Client: A tryptophan stands out in a loop of the binding site, beside an arginine-rich helix. The target is UPF0102 protein EV191_106127 from Actinomycetota: MVLTGNGQSGYNNILGERGELLAARHLRARGLTVLARNWRCSDGELDLVAGVADRLVVCEVKTRTGAAFGRPGEAVTAAKARRIRRLTSLWLANQRASWNGVRFDVIEILLSAGEPPRITHHEDVF

The starting binder is a nanobody: EVQLVESGGGVVQPGGSLRLSCVASRIDIRLLTTAWYRQTPGNQRDWLATIYTNDRTEYADSVKGRFTVSRDNAKNTVYLQMNSLRPEDTALYYCRDIIYNYWGQGTLVTVSS

Folding the sequences together gives this model.
């Protein structure tokens, strides 16, 4: 299984950074504005924060390689969802813009040797 | 089950004041990003004000200077103080948590002479 973009090893950091860049490009191609990448505070990190119209879209990015090809993405746990919501509240509190709602997405990035990246975007997953 | 319950609506003359309450149950109000909306028949809900977890507040231009949002953590309640009310403020008023998307059932405010 692929670690999140916050992995501590050098290889996992490089993999996570590539996945996040691909996810950001994917969001922009779909008309979203990327507002933050790897936003950190003492309580944790948000992978991608994006907007469209007055709606905020917070995306967890999962990047993987290898034999897990084709497997469905694992669901975000209740504990992880609570943390992401808490971090989103902190992010919102420090912004100057107003938002009329938040959507939480998961973007899966599969990197395979010799093939283009495969992106699976799950909208409104929690 | 988390619930938000609005109260404090009623009938008031133009130029008058009302304070609406939004009481949260089964969740600490300090964890919520609470917003007020209003709705007239046949229209979408209009955003009015938001209070964030750090007490920063924002207001729609139509109510800025007349409405004030605040939070009382001890009572697990967010308030909307409405001053200098006008007939166009007549509406059903809702509180909502933007992150968790919890809505109240609404409280009716009527401003008429």
């Amino acid at each position: 299984m692929v670690l999140t973009g916050n992995g501590q090893s050098g290889y996992n950091n490089i993999l996570g950074e590539r996945g996040e860049l691909l996810a950001a490009r994917h969001l922009r191609a779909r008309g979203l504005t990327v507002l933050a990448r790897n936003w950190r505070c003492s309580d944790g990190e948000l992978d991608l924060v994006a907007g469209v119209a007055d709606r905020l879209v917070v995306c967890e990015v999962k990047t993987r390689t290898g034999a897990a090809f084709g497997r469905p993405g694992e669901a975000v746990t209740a504990a992880k969802a609570r943390r992401i919501r808490r971090l989103t509240s902190l992010w919102l509190a420090n912004q100057r813009a107003s938002w009329n709602g938040v959507r939480f997405d998961v973007i899966e990035i599969l990197l395979s040797a010799g093939e283009p990246p495969r992106i699976t975007h799950h909208e409104d997953v929690f | 089950e988390v619930q938000l319950v609005e109260s404090g609506g009623g009938v008031v003359q133009p130029g008058g004041s009302l304070r609406l309450s939004c009481v949260a149950s089964r969740i600490d109000i300090r964890l919520l990003t609470t917003a007020w909306y209003r709705q007239t028949p046949g229209n979408q809900r209009d955003w009015l004000a938001t209070i964030y977890t750090n007490d920063r507040t924002e207001y729609a231009d139509s109510v800025k200077g007349r409405f004030t949002v605040s939070r009382d953590n001890a009572k697990n309640t967010v308030y909307l103080q409405m001053n200098s009310l006008r007939p166009e403020d007549t509406a059903l008023y809702y509180c909502r948590d933007i992150i968790y998307n919890y809505w109240g059932q609404g409280t009716l405010v009527t401003v008429s002479s």

Consultant: All structures and binding effects here are computed, not measured. Numbering runs sequentially along each chain, without an antibody scheme. Replacements are always in the binder, and each mutant is built on and compared with the working design, which changes only when something beats it.

Client: Is binding impaired by asparagine 54 to tyrosine with arginine 56 to leucine?

Consultant: Yes, severely, the prediction says. Both original CDR2 residues hydrogen-bond to the target backbone, Asn54 at Ala93 and Arg56 at Leu92, Ala93 and Gln95. Leucine cannot make such bonds, but the mutant has no reliable modelled position, so its contacts are unknown.

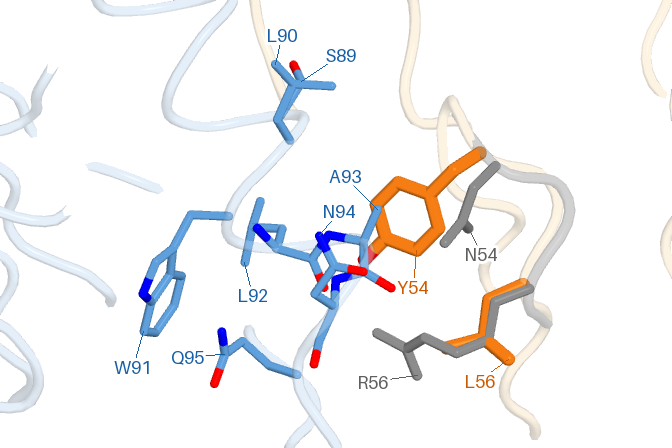
Asparagine 54 to tyrosine and arginine 56 to leucine, overlaid on the earlier pose near target Leu92, Ala93 and Gln95, with old side chains gray, new ones orange and target residues blue. Here and below, any dashes link polar atoms that lie close in one sampled model; the discussion ignores those that don't recur across predictions.

Client: Good or bad for binding: threonine 53 to valine with arginine 96 to lysine?

Consultant: Very good, as modelled, and this becomes the working design. Thr53 only grazes the target helix, whereas valine, with a methyl replacing the hydroxyl, packs against its Ser89 and Leu90. In CDR3, Lys96 bonds to the backbone of target Asn100, a residue the arginine also bonds to. Binder Ile98 gains contact with Asn100 and a backbone bond to target Val102. Either replacement could be responsible.

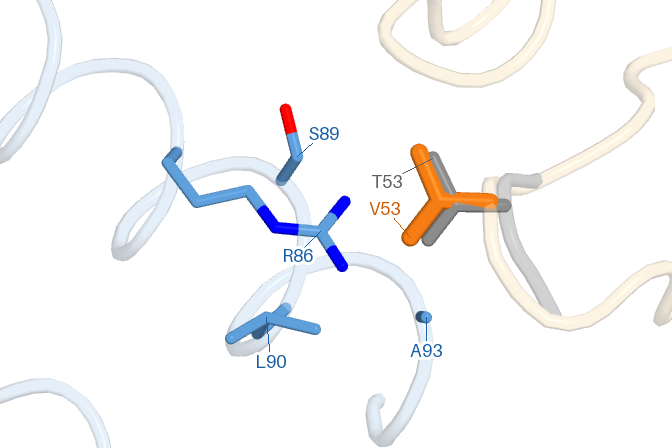
Threonine 53 to valine, beside target Ser89, Leu90 and Ala93.

Client: Rate arginine 30 to proline with glutamate 58 to asparagine as positive, negative, or null for affinity.

Consultant: Null, most likely, by prediction, so neither is kept. Position 30 has no stable contact either way. Asn58 bonds to target Ser98, which the glutamate only brushes, but lost CDR2 bonds to the target backbone may offset that.

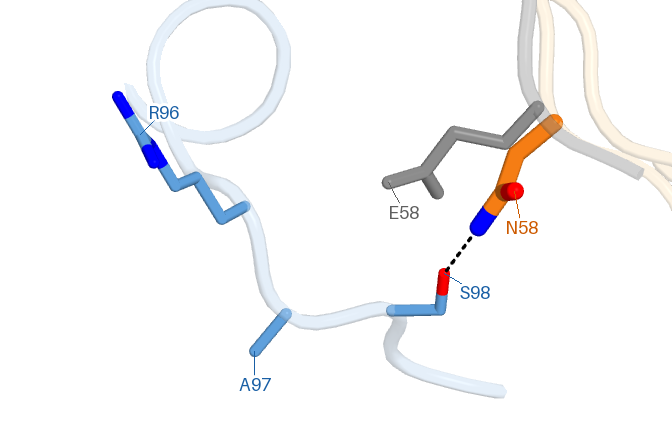
Glutamate 58 to asparagine, near target Arg96, Ala97 and Ser98.

Client: Does binding suffer from arginine 56 to glycine with isoleucine 99 to leucine?

Consultant: Yes, it is predicted to weaken. Glycine has no side chain to continue Arg56's bonds to the target backbone. Leu99 gains a backbone bond to target Arg85 but gives up the isoleucine's packing against Arg85 and Phe104.

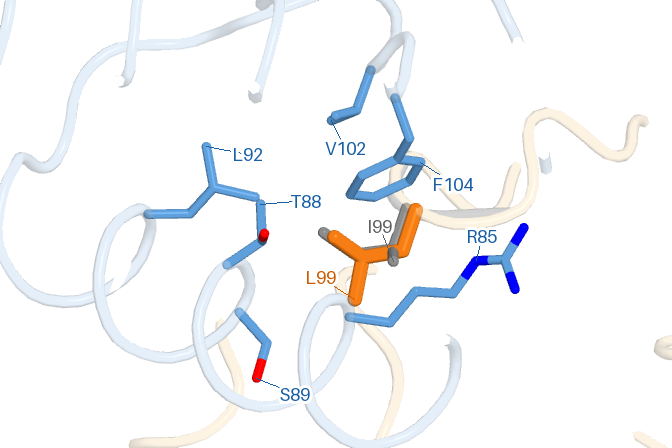
Isoleucine 99 to leucine, among target Arg85, Thr88, Ser89 and Phe104.

Client: Good or bad: arginine 30 to proline with leucine 32 to tryptophan?

Consultant: Good, in the prediction, and both join the working design. Neither old CDR1 residue holds a steady contact. Trp32 lies against target Arg82, Arg85, Arg86 and Ser89, and binder Asp28 gains a backbone bond to Arg82, which Pro30 just grazes. A broad aromatic ring suits arginine's long stem and flat charged tip, though the proline may help position it.

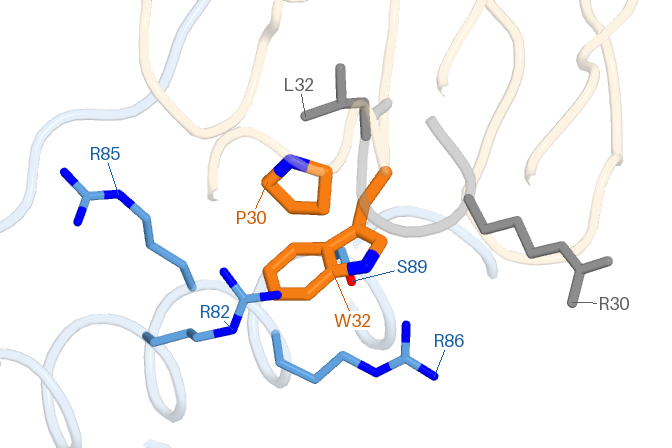
Leucine 32 to tryptophan and arginine 30 to proline, facing target Arg82, Arg85, Arg86 and Ser89.

Client: How do you rate threonine 34 to isoleucine, glutamate 58 to asparagine and isoleucine 99 to valine?

Consultant: Positive for predicted affinity, so all three carry forward. Position 34 stays off the interface, while Asn58 turns a glancing contact into a bond with target Ser98. The smaller Val99 retains packing on target Arg85, Thr88 and Ser89 and adds a backbone bond to Arg85. Binder Pro30 also settles against target Arg82. No single replacement can take the credit.

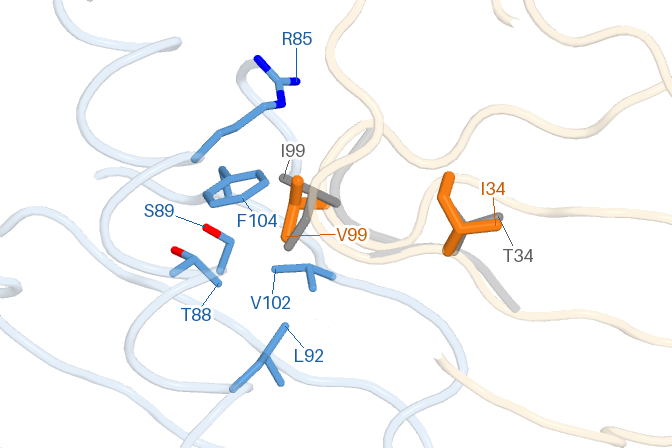
Isoleucine 99 to valine and threonine 34 to isoleucine, with target Arg85, Thr88 and Ser89.

Client: Is binding impaired by tyrosine 52 to phenylalanine, asparagine 54 to valine and isoleucine 98 to methionine?

Consultant: Yes, in the model. Phe52 still packs on target Leu92 and Ala93 but lacks the hydroxyl that bonds to Ser98. Met98 keeps contact with target Asn100 and loses Gly101. Position 54 only skims target Ala93 either way.

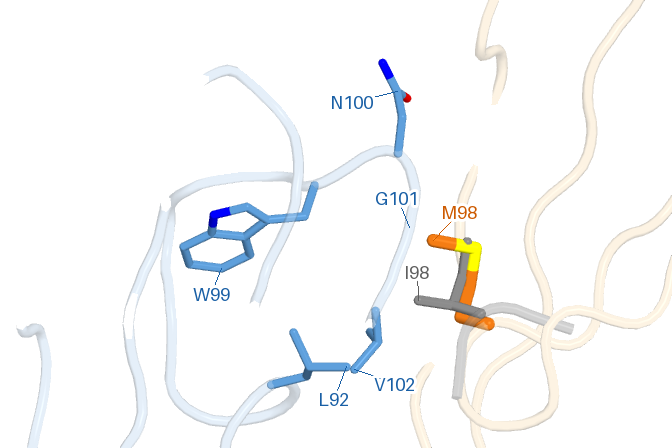
Isoleucine 98 to methionine, beside target Asn100 and Gly101.

Client: Good or bad for binding: tryptophan 32 to leucine with valine 99 to isoleucine?

Consultant: Bad, as computed. Leucine holds none of the tryptophan's helix contacts, and binder Asp28 and Pro30 let go of target Arg82. Ile99 reaches further, to target Leu92 and Phe104, but loses the backbone bond to Arg85. The extra reach apparently cannot compensate.

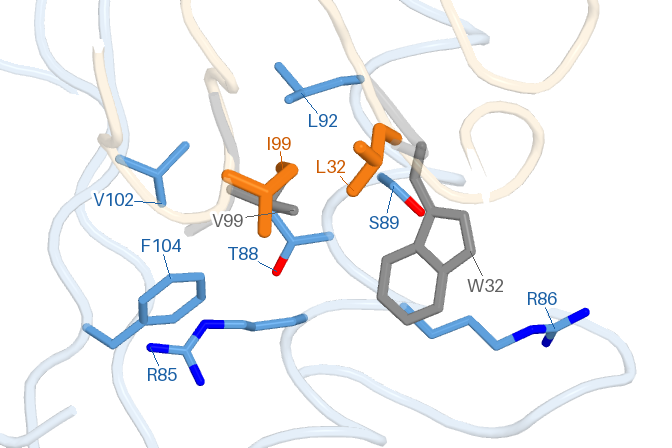
Valine 99 to isoleucine and tryptophan 32 to leucine, near target Arg85, Ser89, Leu92 and Phe104.

Client: Rate isoleucine 98 to proline with valine 99 to leucine.

Consultant: Strongly negative, the model suggests. Leu99 matches the valine's contacts. Pro98 makes a backbone bond with target Val102 but loses the isoleucine's packing on Asn100 and Gly101. That loss, or proline's constraint on CDR3, may explain the drop.

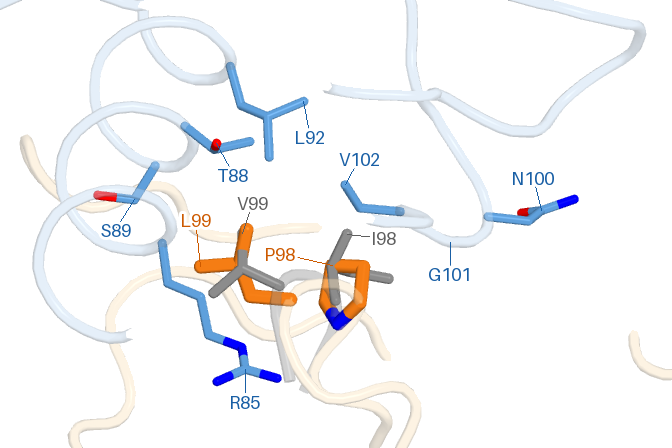
Valine 99 to leucine and isoleucine 98 to proline, near target Arg85, Asn100, Gly101 and Val102.

Client: Is binding hurt by tryptophan 32 to leucine, asparagine 58 to glutamine and valine 99 to isoleucine?

Consultant: Yes, it is expected to weaken. CDR1 again releases the target's arginines, and Ile99 again trades a backbone bond for wider packing. The longer Gln58 bonds to the backbone of target Arg96 instead of to Ser98, without rescuing the other two replacements.

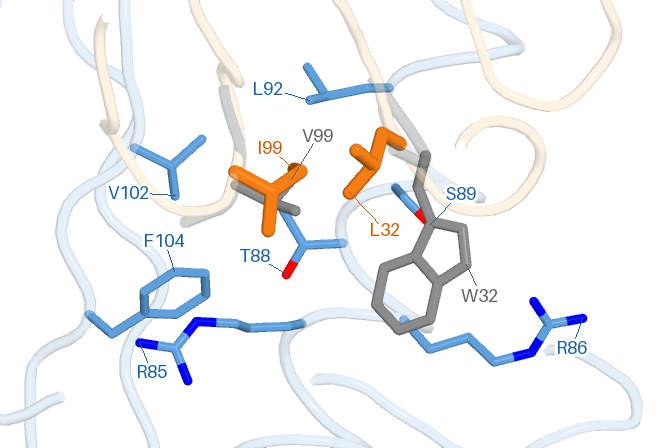
Valine 99 to isoleucine and tryptophan 32 to leucine, with target Arg85, Arg86, Thr88 and Ser89.

Client: Good or bad: tyrosine 52 to tryptophan, isoleucine 98 to threonine and tyrosine 100 to phenylalanine?

Consultant: Very bad, by prediction. Trp52 keeps the packing but not the bond to target Ser98. The smaller, polar Thr98 leaves target Asn100 and Gly101, and the binder's framework Tyr37 also loses Asn100. Phe100 still rests on target Arg85, so the damage probably lies along the target's loop.

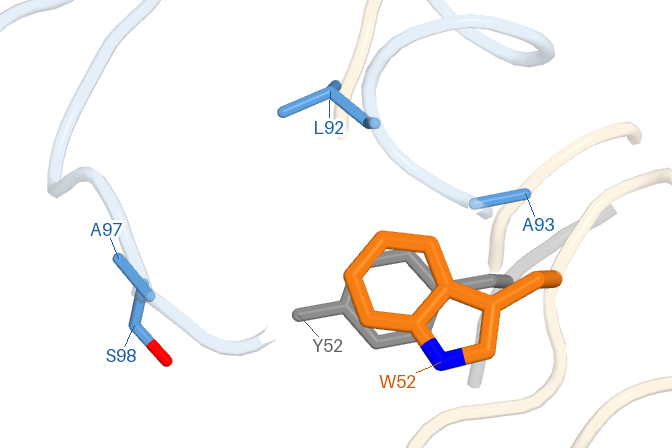
Tyrosine 52 to tryptophan, near target Leu92, Ala93 and Ser98.

Client: Your rating for tyrosine 52 to serine with tyrosine 100 to alanine?

Consultant: Sharply negative for computed affinity. Both small side chains cover less surface than the rings they replace. Ser52 keeps target Ala93 but loses Leu92 and Ser98. Ala100 hardly reaches target Arg85, and binder Val99 loses its backbone bond there.

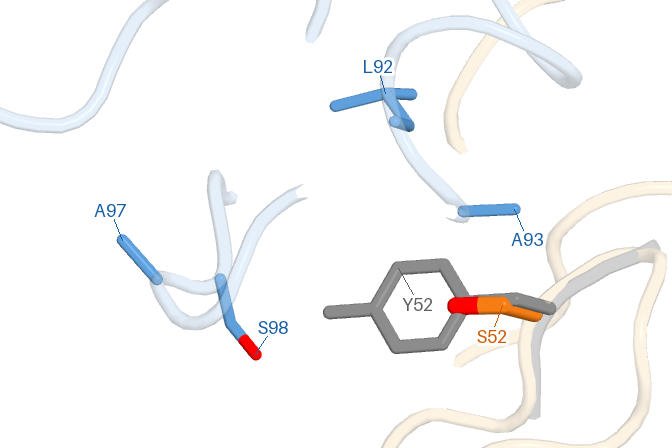
Tyrosine 52 to serine, beside target Leu92, Ala93 and Ser98.

Client: Is binding impaired by proline 30 to serine, asparagine 54 to tyrosine and arginine 56 to glutamate?

Consultant: Yes, heavily, as modelled. Glu56 forms a salt bridge with target Arg96 and Tyr54 packs on target Leu90. But glutamate cannot donate Arg56's hydrogen bonds to the backbone, and Ser30, along with the rest of CDR1, loses target Arg82. An attractive charge pair seems insufficient to repay that.

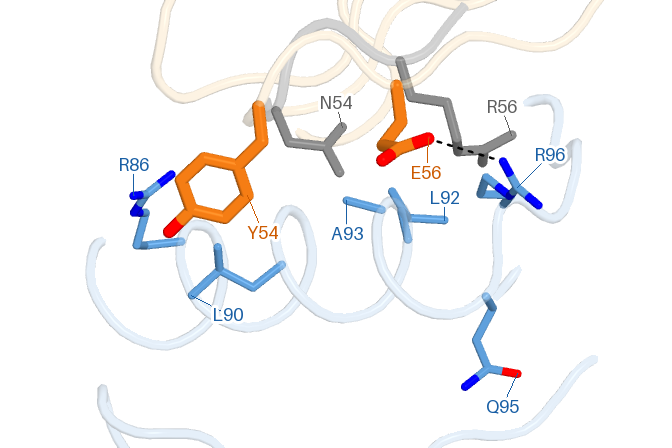
Arginine 56 to glutamate and asparagine 54 to tyrosine, near target Leu90, Ala93, Gln95 and Arg96.

Client: Good or bad: tyrosine 52 to leucine, arginine 56 to lysine and tyrosine 100 to arginine?

Consultant: Very bad, the prediction says. Leu52 packs but cannot bond to target Ser98. Lys56 keeps the charge yet loses the backbone bonds, suggesting that arginine's reach and multiple donors matter. Arg100 only grazes target Arg85, perhaps because like charges repel.

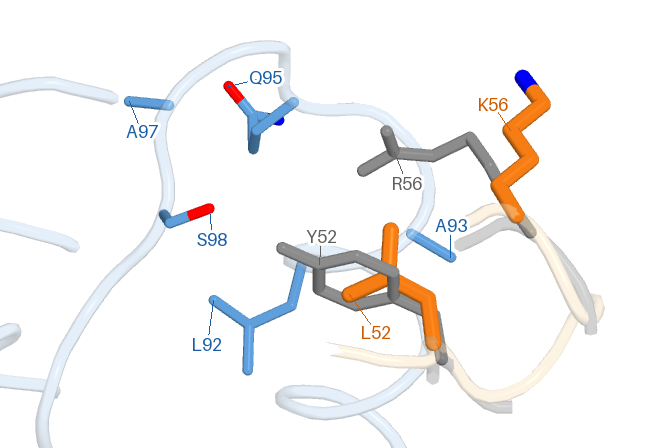
Tyrosine 52 to leucine and arginine 56 to lysine, with target Leu92, Ala93, Gln95 and Ser98.

Client: Rate isoleucine 98 to tyrosine with tyrosine 100 to phenylalanine.

Consultant: Negative, most likely, in the model. Tyr98 packs on the target's loop tryptophan, Trp99, and bonds to its backbone, but abandons Asn100 and Gly101. Phe100 stays on target Arg85. The new contacts seem a poor exchange, though the missing hydroxyl at 100 could contribute.

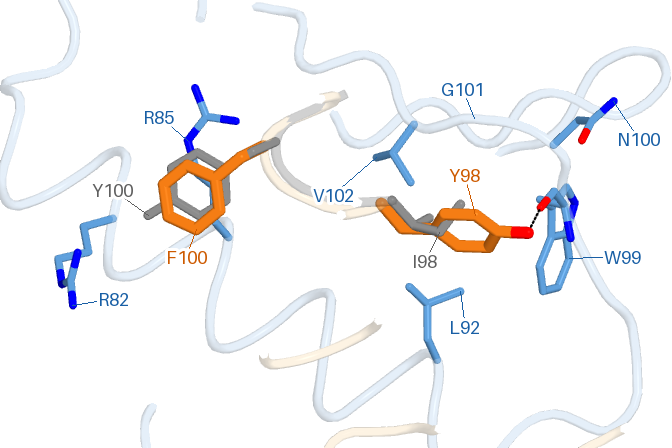
Isoleucine 98 to tyrosine and tyrosine 100 to phenylalanine, near target Arg85, Trp99, Asn100 and Gly101.

Client: Does binding suffer from asparagine 54 to leucine, asparagine 58 to phenylalanine and tyrosine 100 to tryptophan?

Consultant: Yes, a large loss is predicted. Leu54 loses even the faint contact with target Ala93, and Phe58 exchanges the bond to target Ser98 for packing on Arg96. Trp100 stays on target Arg85. Binder Arg56 also loses its bond to target Gln95, so the added bulk may disturb neighboring contacts.

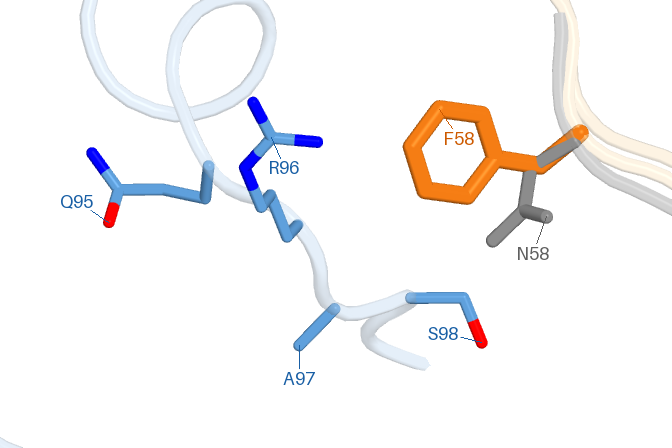
Asparagine 58 to phenylalanine, beside target Arg96 and Ser98.

Client: Good or bad for binding: arginine 56 to leucine, lysine 96 to phenylalanine and tyrosine 100 to leucine?

Consultant: Very bad, as computed. All three pack, Leu56 on target Arg96, Phe96 on target Asn100 and Gly101, and Leu100 on target Arg85. But the bonds from Arg56 and Lys96 to the target backbone vanish. Nonpolar contact seems a poor substitute where backbone oxygens need partners.

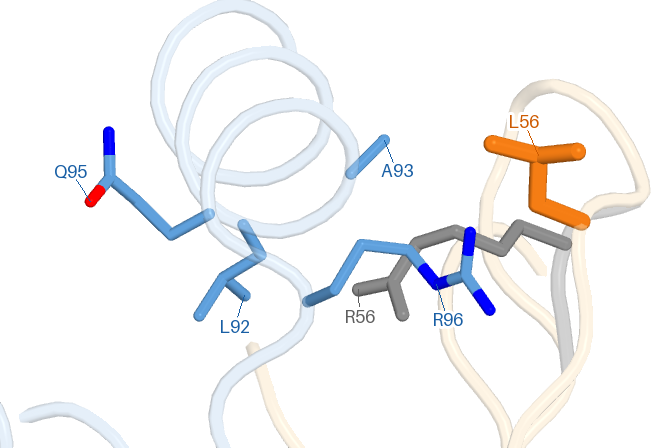
Arginine 56 to leucine, near target Ala93, Gln95 and Arg96.

Client: How do you rate proline 30 to arginine with valine 53 to threonine?

Consultant: Strongly negative for predicted affinity. Thr53 gives up the valine's packing on target Ser89 and Leu90. Arg30 loses the proline's contact with target Arg82, and binder Trp32 loses Arg82 and Arg85. Both reversions plausibly loosen the hold on the helix.

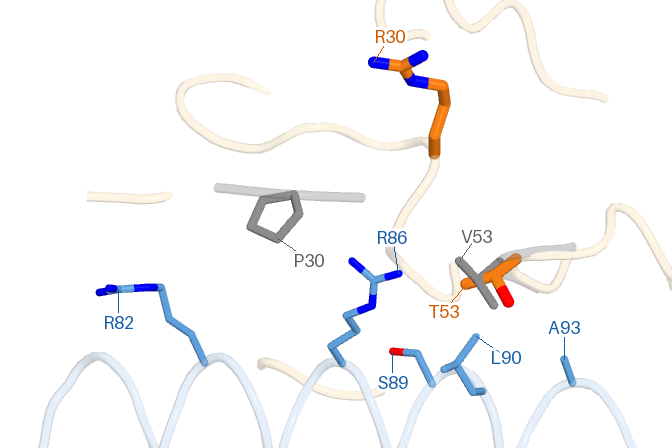
Valine 53 to threonine and proline 30 to arginine, with target Arg82, Ser89 and Leu90.

Client: Is binding impaired by threonine 33 to glutamate, arginine 56 to serine and tyrosine 100 to threonine?

Consultant: Yes, greatly, in the prediction. Glu33 packs on target Leu92, which the threonine only brushes, but finds no salt bridge. Ser56 contacts target Arg96 and loses the arginine's backbone bonds, while Thr100 scarcely meets target Arg85.

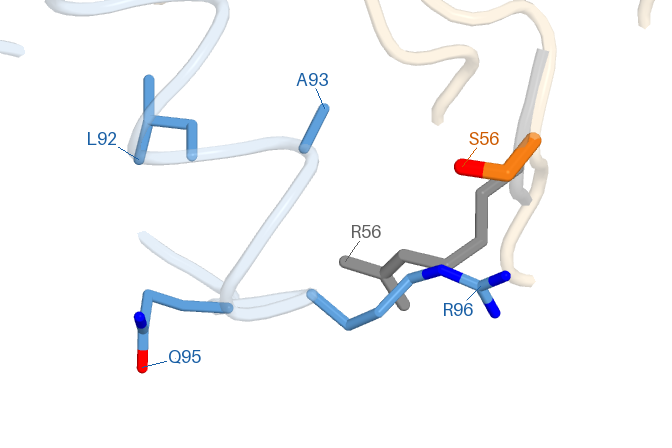
Arginine 56 to serine, near target Ala93, Gln95 and Arg96.

Client: Which design comes out best?

Consultant: The working design with Pro30, Trp32, Ile34, Val53, Asn58, Lys96 and Val99. It is predicted to bind far better than the start, with a confidently modelled interface. Its sequence is: EVQLVESGGGVVQPGGSLRLSCVASRIDIPLWTIAWYRQTPGNQRDWLATIYVNDRTNYADSVKGRFTVSRDNAKNTVYLQMNSLRPEDTALYYCKDIVYNYWGQGTLVTVSS

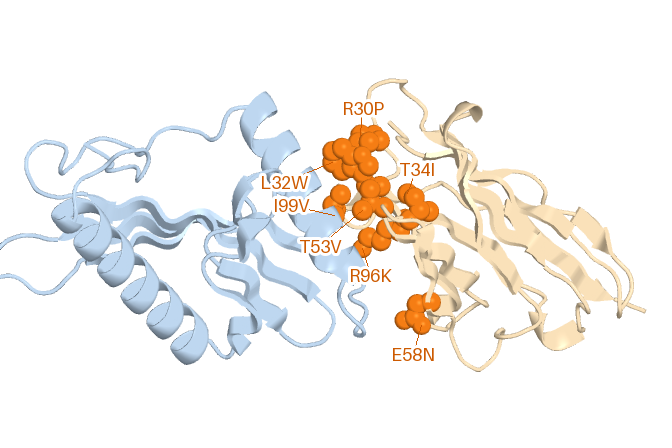
The whole final complex, with the target pale blue, the binder pale orange and side chains that differ from the start as orange spheres.

Client: What does this target want from a binder?

Consultant: Along its helix, the predictions favor aromatic rings against the arginines, from binder Trp32 and Tyr100, with compact nonpolar Pro30, Val53 and Val99 alongside. Where the helix gives way to the loop, they favor hydrogen bonds: Arg56 to the backbone of target Ala93 and Gln95, and Asn58 and Tyr52 to target Ser98, with the tyrosine ring covering Leu92 and Ala93. Around target Asn100, they favor binder Tyr37 and Lys96 for hydrogen bonds and Ile98 for packing.

They disfavor shrinking the aromatic residues, trading those hydrogen bonds for nonpolar bulk, placing positive charge by the helix arginines, and replacing Arg56 or Ile98. Since every mutant combines replacements, each single-position preference remains an inference.